# Point mutations in a nanobody designed against a UspA-family universal stress protein

The target is a universal stress protein of the UspA family from Burkholderiaceae. The site lies across two helical stretches of the target and the loop regions beside them.

Target sequence: MTAIVLAMDGSTYSRHAATWLASTTCLAQPLIVHVVHVSPILGRTGFSAVDFETENREEARVVFESARGLLEGRVSELHEHWLRGNASEEILRFATENAVDLIIVGAKGIGALRSSIIGSVVSKIAAQSTVPALIVNPNDQEG

Starting nanobody (VHH) sequence: EVQLVESGGGVVQPGGSLRLSCVASRIDFSRYFMAWYRQTPGNQRDWLATITPNGSTSYADSVKGRFTVSRDNAKNTVYLQMNSLRPEDTALYYCRDLLYDYWGQGTLVTVSS

All structures and binding outcomes described here are computational predictions, and none has been tested by experiment. Residues are numbered sequentially along each chain, without an antibody numbering scheme.

In the starting model, binder F33 in CDR1 and L98 in CDR3 cover a largely nonpolar patch around target L70. Binder L99 and Y100 lie along the helix bearing target T12, R15 and H16. CDR2 hydrogen-bonds to target R74 through T50, S56 and S58, while binder Y37 and R96 engage target E65. Each round makes one mutation in the current lead, the best design up to that point.

## Round 1: T57P

T57P, in CDR2, is predicted to boost binding, and the variant becomes the current lead. Threonine and proline both only graze target R74, so the contacts do not explain the gain. Proline restricts the backbone and may steady the neighbouring binder residues S56 and S58, which hydrogen-bond to that arginine.

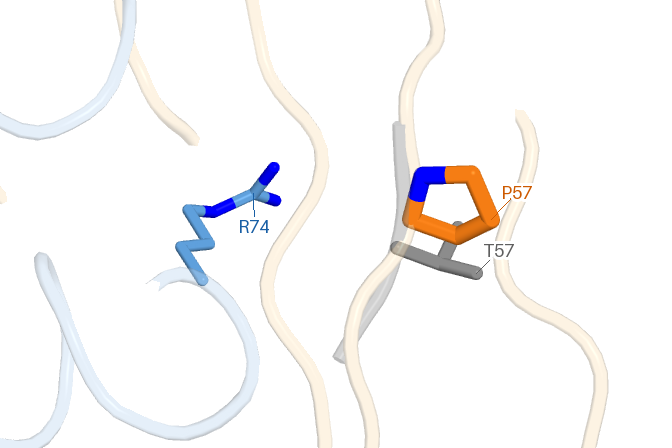
T57P beside target R74, with the old side chain in gray, the new one in orange and the target in blue. The close-ups each come from a single predicted structure, whose polar contacts are dashed; a bond that most other predictions lack is treated as absent in the text.

## Round 2: D101L

The CDR3 mutation D101L is predicted to diminish binding sharply and is not kept. The aspartate makes only marginal contact with target R15, yet the leucine variant cannot be placed reliably on the target. A negative charge near that arginine may help even without a salt bridge, or the aspartate may support the shape of CDR3.

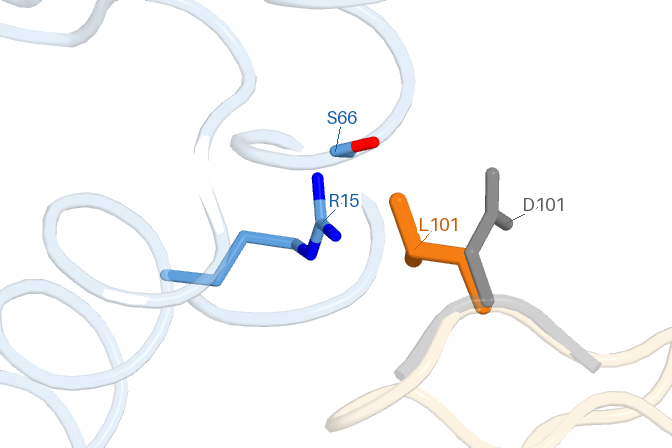
D101L laid onto the earlier design's pose, with target R15 and S66.

## Round 3: L98Q

With L98Q in CDR3, binding is predicted to diminish greatly, so leucine stays. Its side chain rests against target G69 and L70, and its backbone hydrogen-bonds to target R15. The glutamine variant has no well-defined binding mode. A polar amide is probably a poor match for this patch, where it would shed water and find few hydrogen-bonding partners.

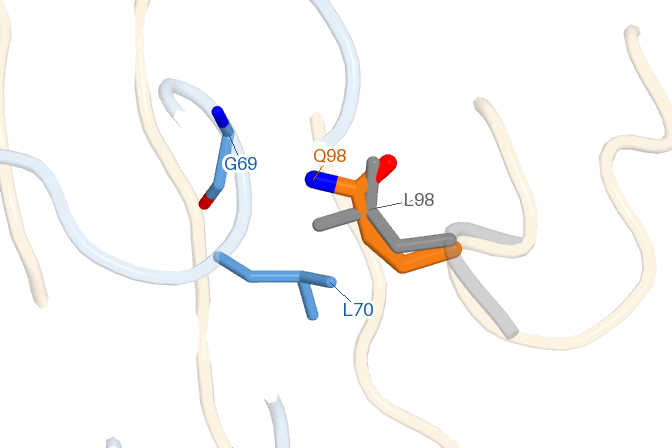
L98Q superimposed on the earlier design's pose, with target G69 and L70.

## Round 4: Y32R

Y32R, in CDR1, is predicted to boost binding strongly. The tyrosine has no consistent contact with the target, whereas the arginine forms a salt bridge with D140 in the target's acidic C-terminal tail. Binder Y100 also gains contact with target E142. The new charge pair plausibly secures the tail, outweighing the like-charge approach of binder D28 to target D140 that comes with it. The current lead now carries T57P and Y32R.

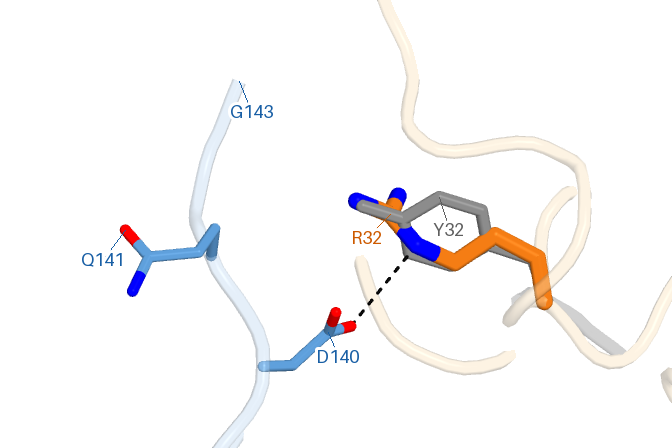
Y32R with target D140, Q141 and G143.

## Round 5: F33L

The CDR1 mutation F33L is predicted to diminish binding markedly, and the current lead is unchanged. Phenylalanine spans target T19, A22 and L70, but leucine no longer reaches A22. In the framework, binder Y37 loses its hydrogen bond and packing with target E65, and binder W47 loses contact with target G69. The broad aromatic ring appears to help seat the surrounding face of the nanobody.

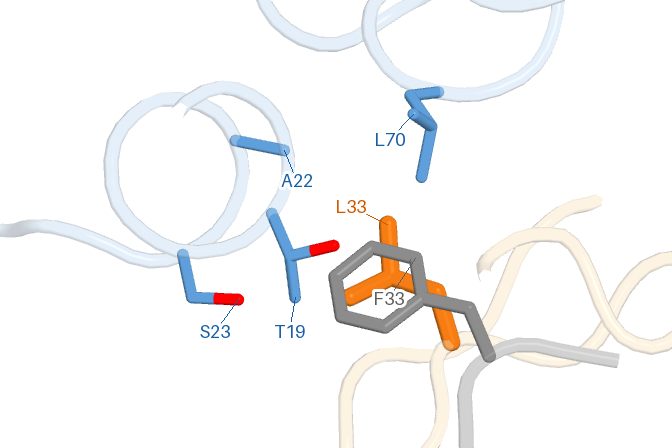
F33L with target T19, A22, S23 and L70.

## Round 6: Y100F

Y100F, in CDR3, is predicted to leave binding essentially unchanged and is not adopted. Phenylalanine keeps the packing against target T12 and E142 and adds Q141, while binder D28 is no longer close to target D140. In this design the ring seems to do the work, with little contribution from the hydroxyl.

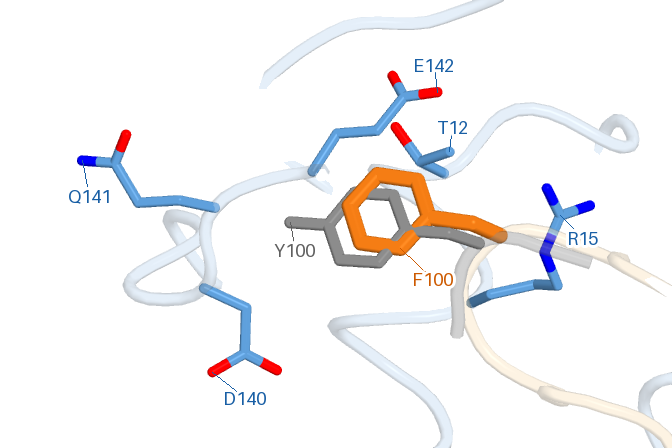
Y100F with target T12, R15, D140, Q141 and E142.

## Round 7: S58D

Introducing S58D into CDR2 is predicted to diminish binding severely, and serine is retained. The serine hydrogen-bonds to the backbone of target E72 and to target R74, against which it also packs. With aspartate, no dependable pose emerges. Although an acid might seem a good partner for the arginine, it may be repelled by target E72, and a carboxylate cannot donate a hydrogen bond as a hydroxyl can.

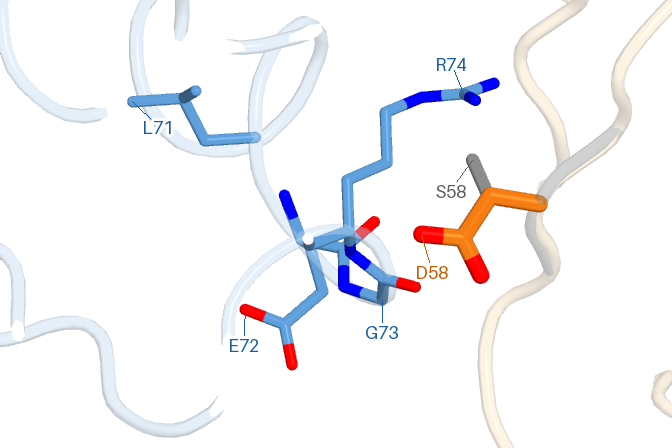
S58D laid onto the earlier design's pose, with target L71, E72, G73 and R74.

## Round 8: S58L

S58L, at the same CDR2 position, is predicted to diminish binding greatly and is discarded. Leucine has no hydroxyl to offer target E72 or R74, and the variant's placement is uncertain. Together with the aspartate result, this suggests that the target loop favors a small, neutral, hydrogen-bonding partner.

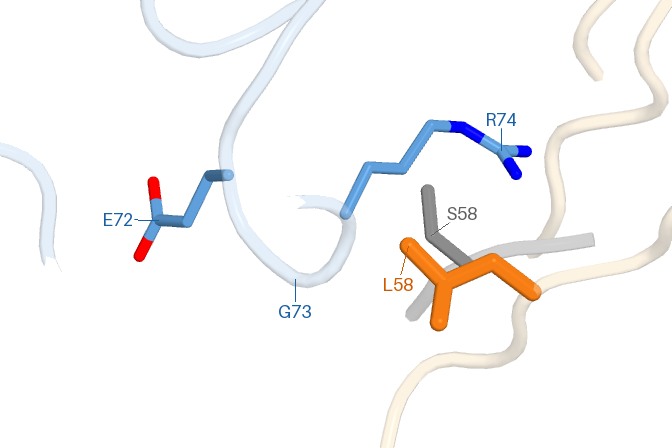
S58L with target E72, G73 and R74.

## Round 9: L99S

After L99S in CDR3, predicted binding stays about level, and the current lead keeps its leucine. Leucine packs against target R15 and H16 and makes a backbone hydrogen bond to R15, whereas serine only brushes these residues and T19. Elsewhere, binder R32 gains packing with target E142 and a hydrogen bond to its backbone, while binder R96 comes near the like-charged target R15. The gains and losses may roughly cancel.

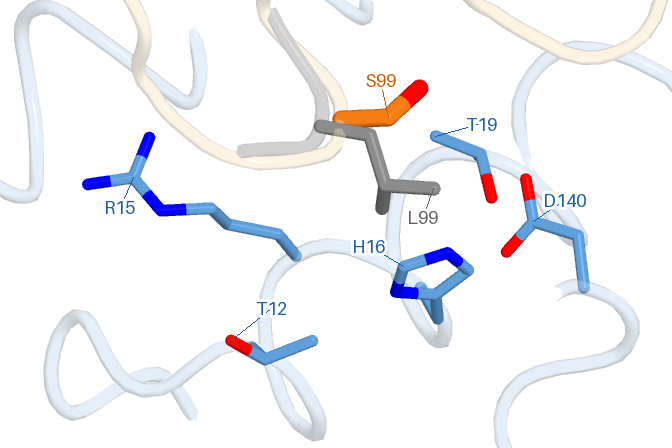
L99S with target T12, R15, H16, T19 and D140.

## Round 10: R31Y

R31Y, in CDR1, is predicted to diminish binding substantially and is dropped. The arginine lightly touches target N139 and D140, and the tyrosine makes no persistent contact. So small a change in contacts does not account for so large an effect. A likely contributor is the loss of positive charge beside the acidic tail, since electrostatic attraction extends beyond direct contact.

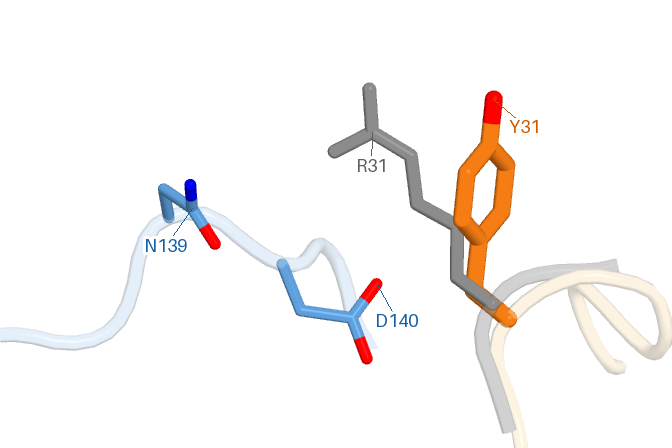
R31Y with target N139 and D140.

## Round 11: F33E

Placing F33E in CDR1 is predicted to diminish binding drastically, so phenylalanine remains. The ring lies against target T19, A22 and L70, while the glutamate variant finds no convincing position. Burying a charge on this mostly nonpolar surface is presumably costly. Taken with F33L, the result points to a need for both hydrophobicity and breadth.

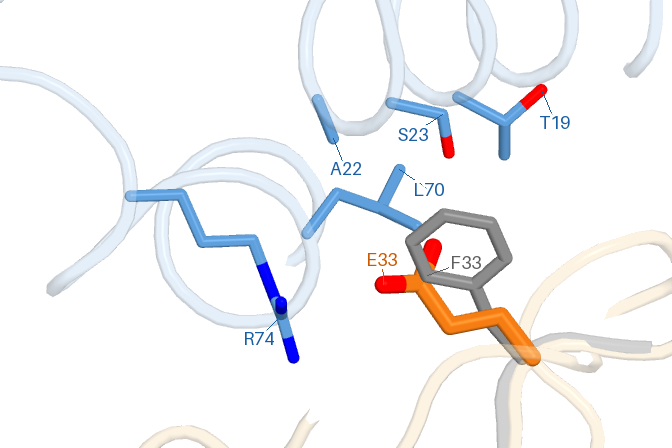
F33E superimposed on the earlier design's pose, with target T19, A22, S23, L70 and R74.

## Round 12: R32H

The CDR1 mutation R32H is predicted to diminish binding sharply and is not carried forward. The salt bridge to target D140 disappears, histidine forms no stable contact in its place, and binder Y100 loses target E142. This largely reverses the contact changes of round 4. Histidine is mostly neutral near physiological pH and, like tyrosine, seems unable to replace arginine's combination of charge and reach.

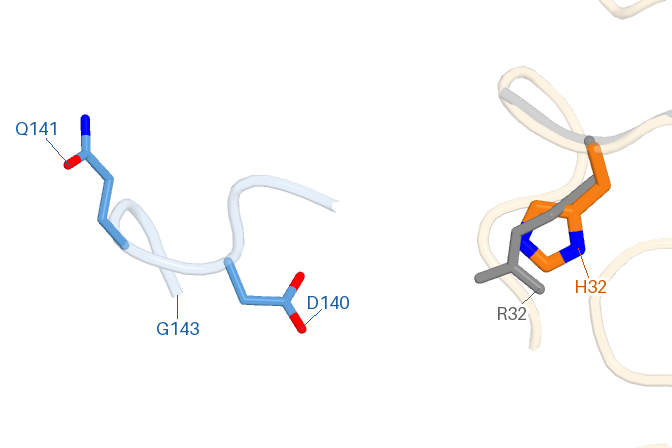
R32H with target D140, Q141 and G143.

## Round 13: Y100S

With Y100S in CDR3, binding is predicted to diminish strongly, and tyrosine is kept. The ring packs against target T12 and E142, whereas serine only skims target T12 and R15. Because phenylalanine is tolerated and serine is not, the important feature is probably a large ring that bridges the target's helix and tail.

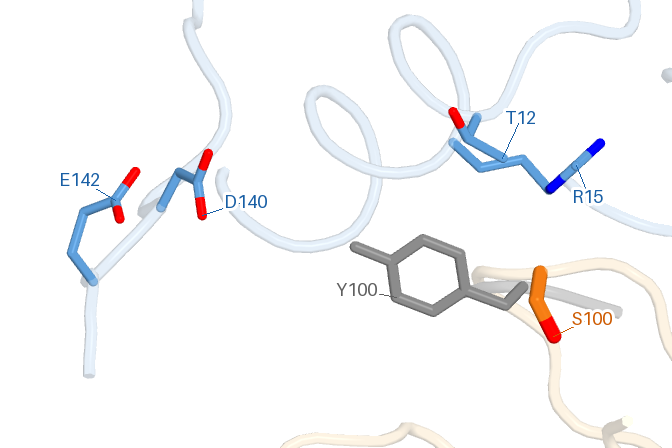
Y100S with target T12, R15, D140 and E142.

## Round 14: L98A

L98A, in CDR3, is predicted to diminish binding severely and is set aside. Leucine covers target G69 and L70, but the alanine variant yields no trustworthy model of the complex. Glycine leaves a shallow hollow on a helix surface, and alanine's methyl group is probably too short to fill it.

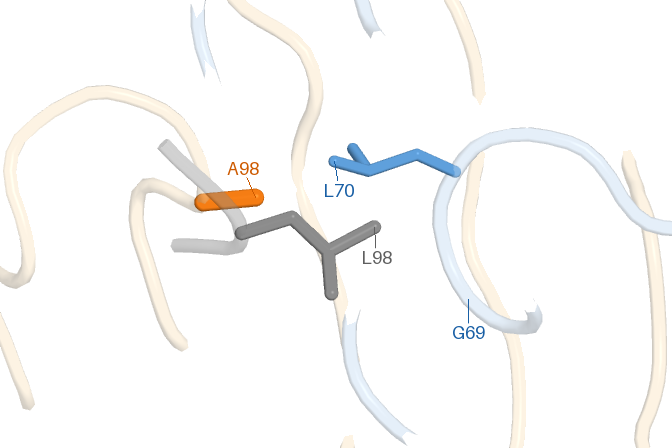
L98A with target G69 and L70.

## Round 15: L98V

At the same CDR3 position, L98V is predicted to diminish binding markedly, leaving the current lead in place. Valine preserves the backbone hydrogen bond to target R15 and the contact with L70, but misses G69. Target E65 also loses its hydrogen bond from binder Y37 and its salt bridge with binder R96, and binder Y100 leaves target T12. The glutamine, alanine and valine variants together suggest that this position needs both leucine's length and its nonpolar character.

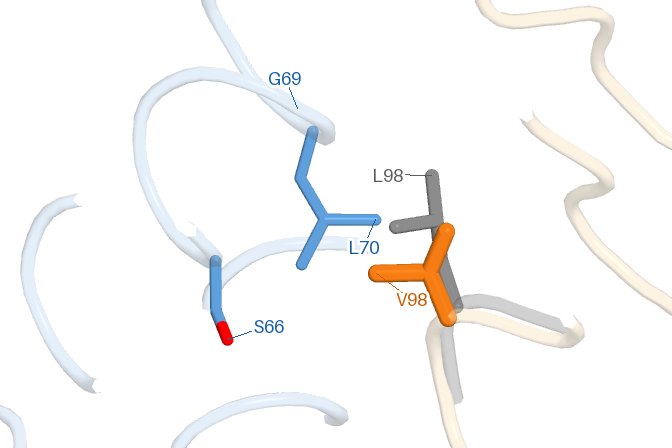
L98V with target S66, G69 and L70.

## Round 16: L99V

L99V, in CDR3, is predicted to boost binding and joins T57P and Y32R in the current lead. Valine retains leucine's packing against target R15 and H16 and the backbone hydrogen bond to R15, so the differences lie elsewhere. Binder Y100 gains a hydrogen bond and packing with target D140, and binder D28 is no longer near that acid, although binder L98 loses its backbone hydrogen bond to target R15. The compact valine may let CDR3 settle against the tail while preserving the helix contacts that serine gives up.

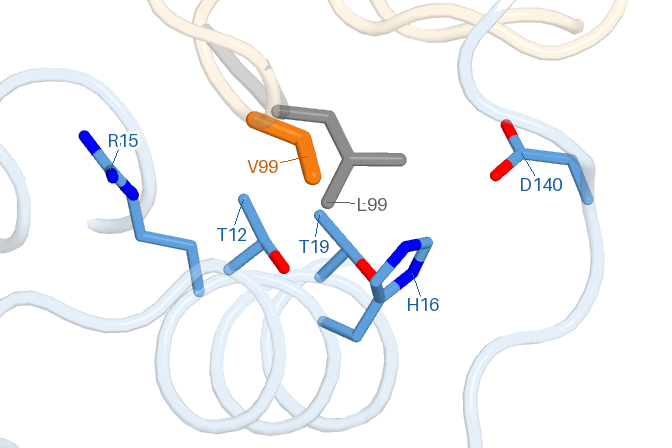
L99V with target T12, R15, H16, T19 and D140.

## Round 17: V99W

The CDR3 mutation V99W is predicted to diminish binding greatly, so valine stays. Valine fits against target R15 and H16, whereas the tryptophan variant cannot be positioned with confidence. Since leucine, serine and valine are all accommodated, the indole is probably too bulky for the space beside this helix.

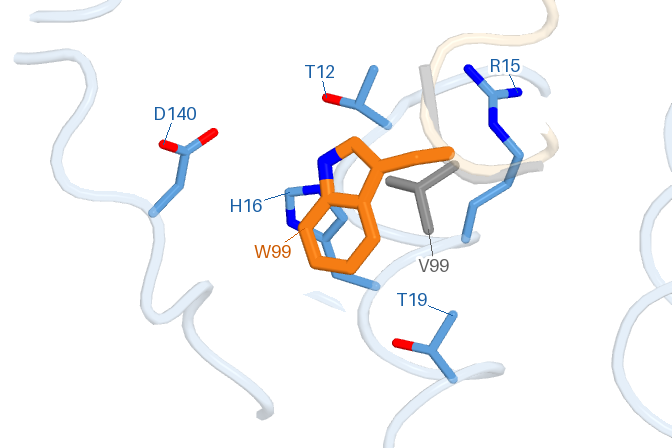
V99W with target T12, R15, H16, T19 and D140.

## Round 18: P57Y

P57Y, in CDR2, is predicted to diminish binding sharply and is not retained. Proline has only a glancing contact with target R74, and the tyrosine variant has no reliable pose, so contacts offer little explanation. The order of proline, then threonine, then tyrosine would fit a role in shaping the loop, with a compact, constrained residue preferred.

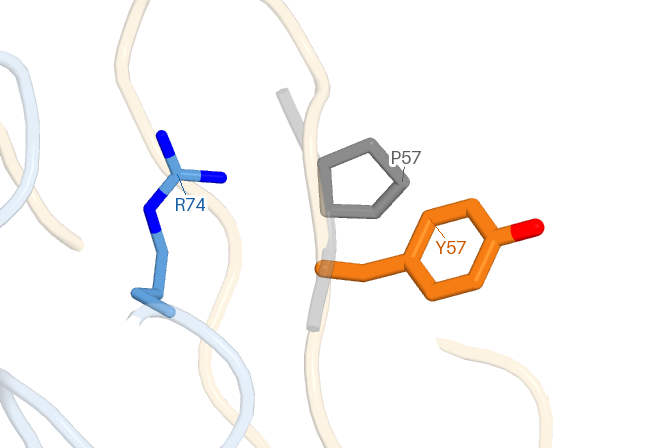
P57Y with target R74.

## Final design

The best design overall is the lead from round 16, carrying Y32R, T57P and L99V.

Final nanobody sequence: EVQLVESGGGVVQPGGSLRLSCVASRIDFSRRFMAWYRQTPGNQRDWLATITPNGSPSYADSVKGRFTVSRDNAKNTVYLQMNSLRPEDTALYYCRDLVYDYWGQGTLVTVSS

Together these mutations are predicted to boost binding greatly over the start, and the interface is modelled with confidence. The original contacts around target L70, E65 and R74 largely persist, and framework Q44 hydrogen-bonds to target R61. The main addition is at the target's tail. Binder R31 hydrogen-bonds to the backbone of target N139, while binder R32 pairs with target D140 and bonds to the backbone of Q141 and E142. Binder Y100 hydrogen-bonds to target H16 and D140, and binder Y102 to target E142.

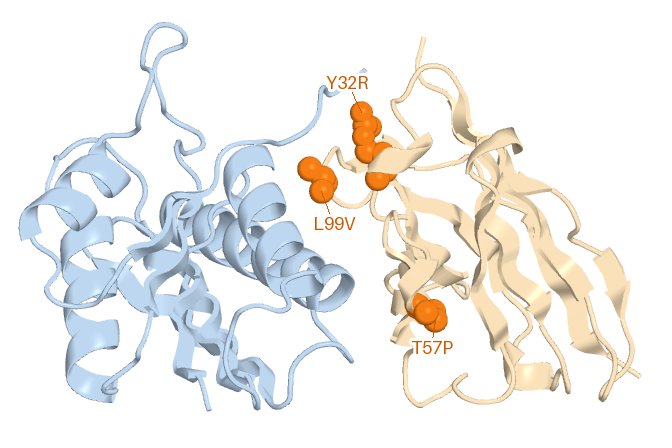
The final complex, with the target in pale blue, the binder in pale orange and side chains that differ from the start as orange spheres.

## What this target wants from a binder

The predictions favor a closely fitted hydrophobic centre, with phenylalanine at binder position 33 and leucine at 98 covering target T19, A22, G69 and L70. Beside it, they favor serine at binder position 58 facing target R74, with proline at 57. Binder Y37 and R96 supply polar contacts to target E65, although neither is tested by mutation.

For the target's acidic tail, the predictions favor arginines at binder positions 31 and 32 and an aromatic ring at 100. Binder position 99 does best with compact, nonpolar valine, though leucine and serine are tolerated.

The changes to avoid in the binder, according to the predictions, are smaller or polar side chains at 33 and 98, an acidic or bulky residue at 58, large aromatics at 57 and 99, loss of the ring at 100, replacement of the aspartate at 101 with leucine, and removal of the positive charge at 31 or 32.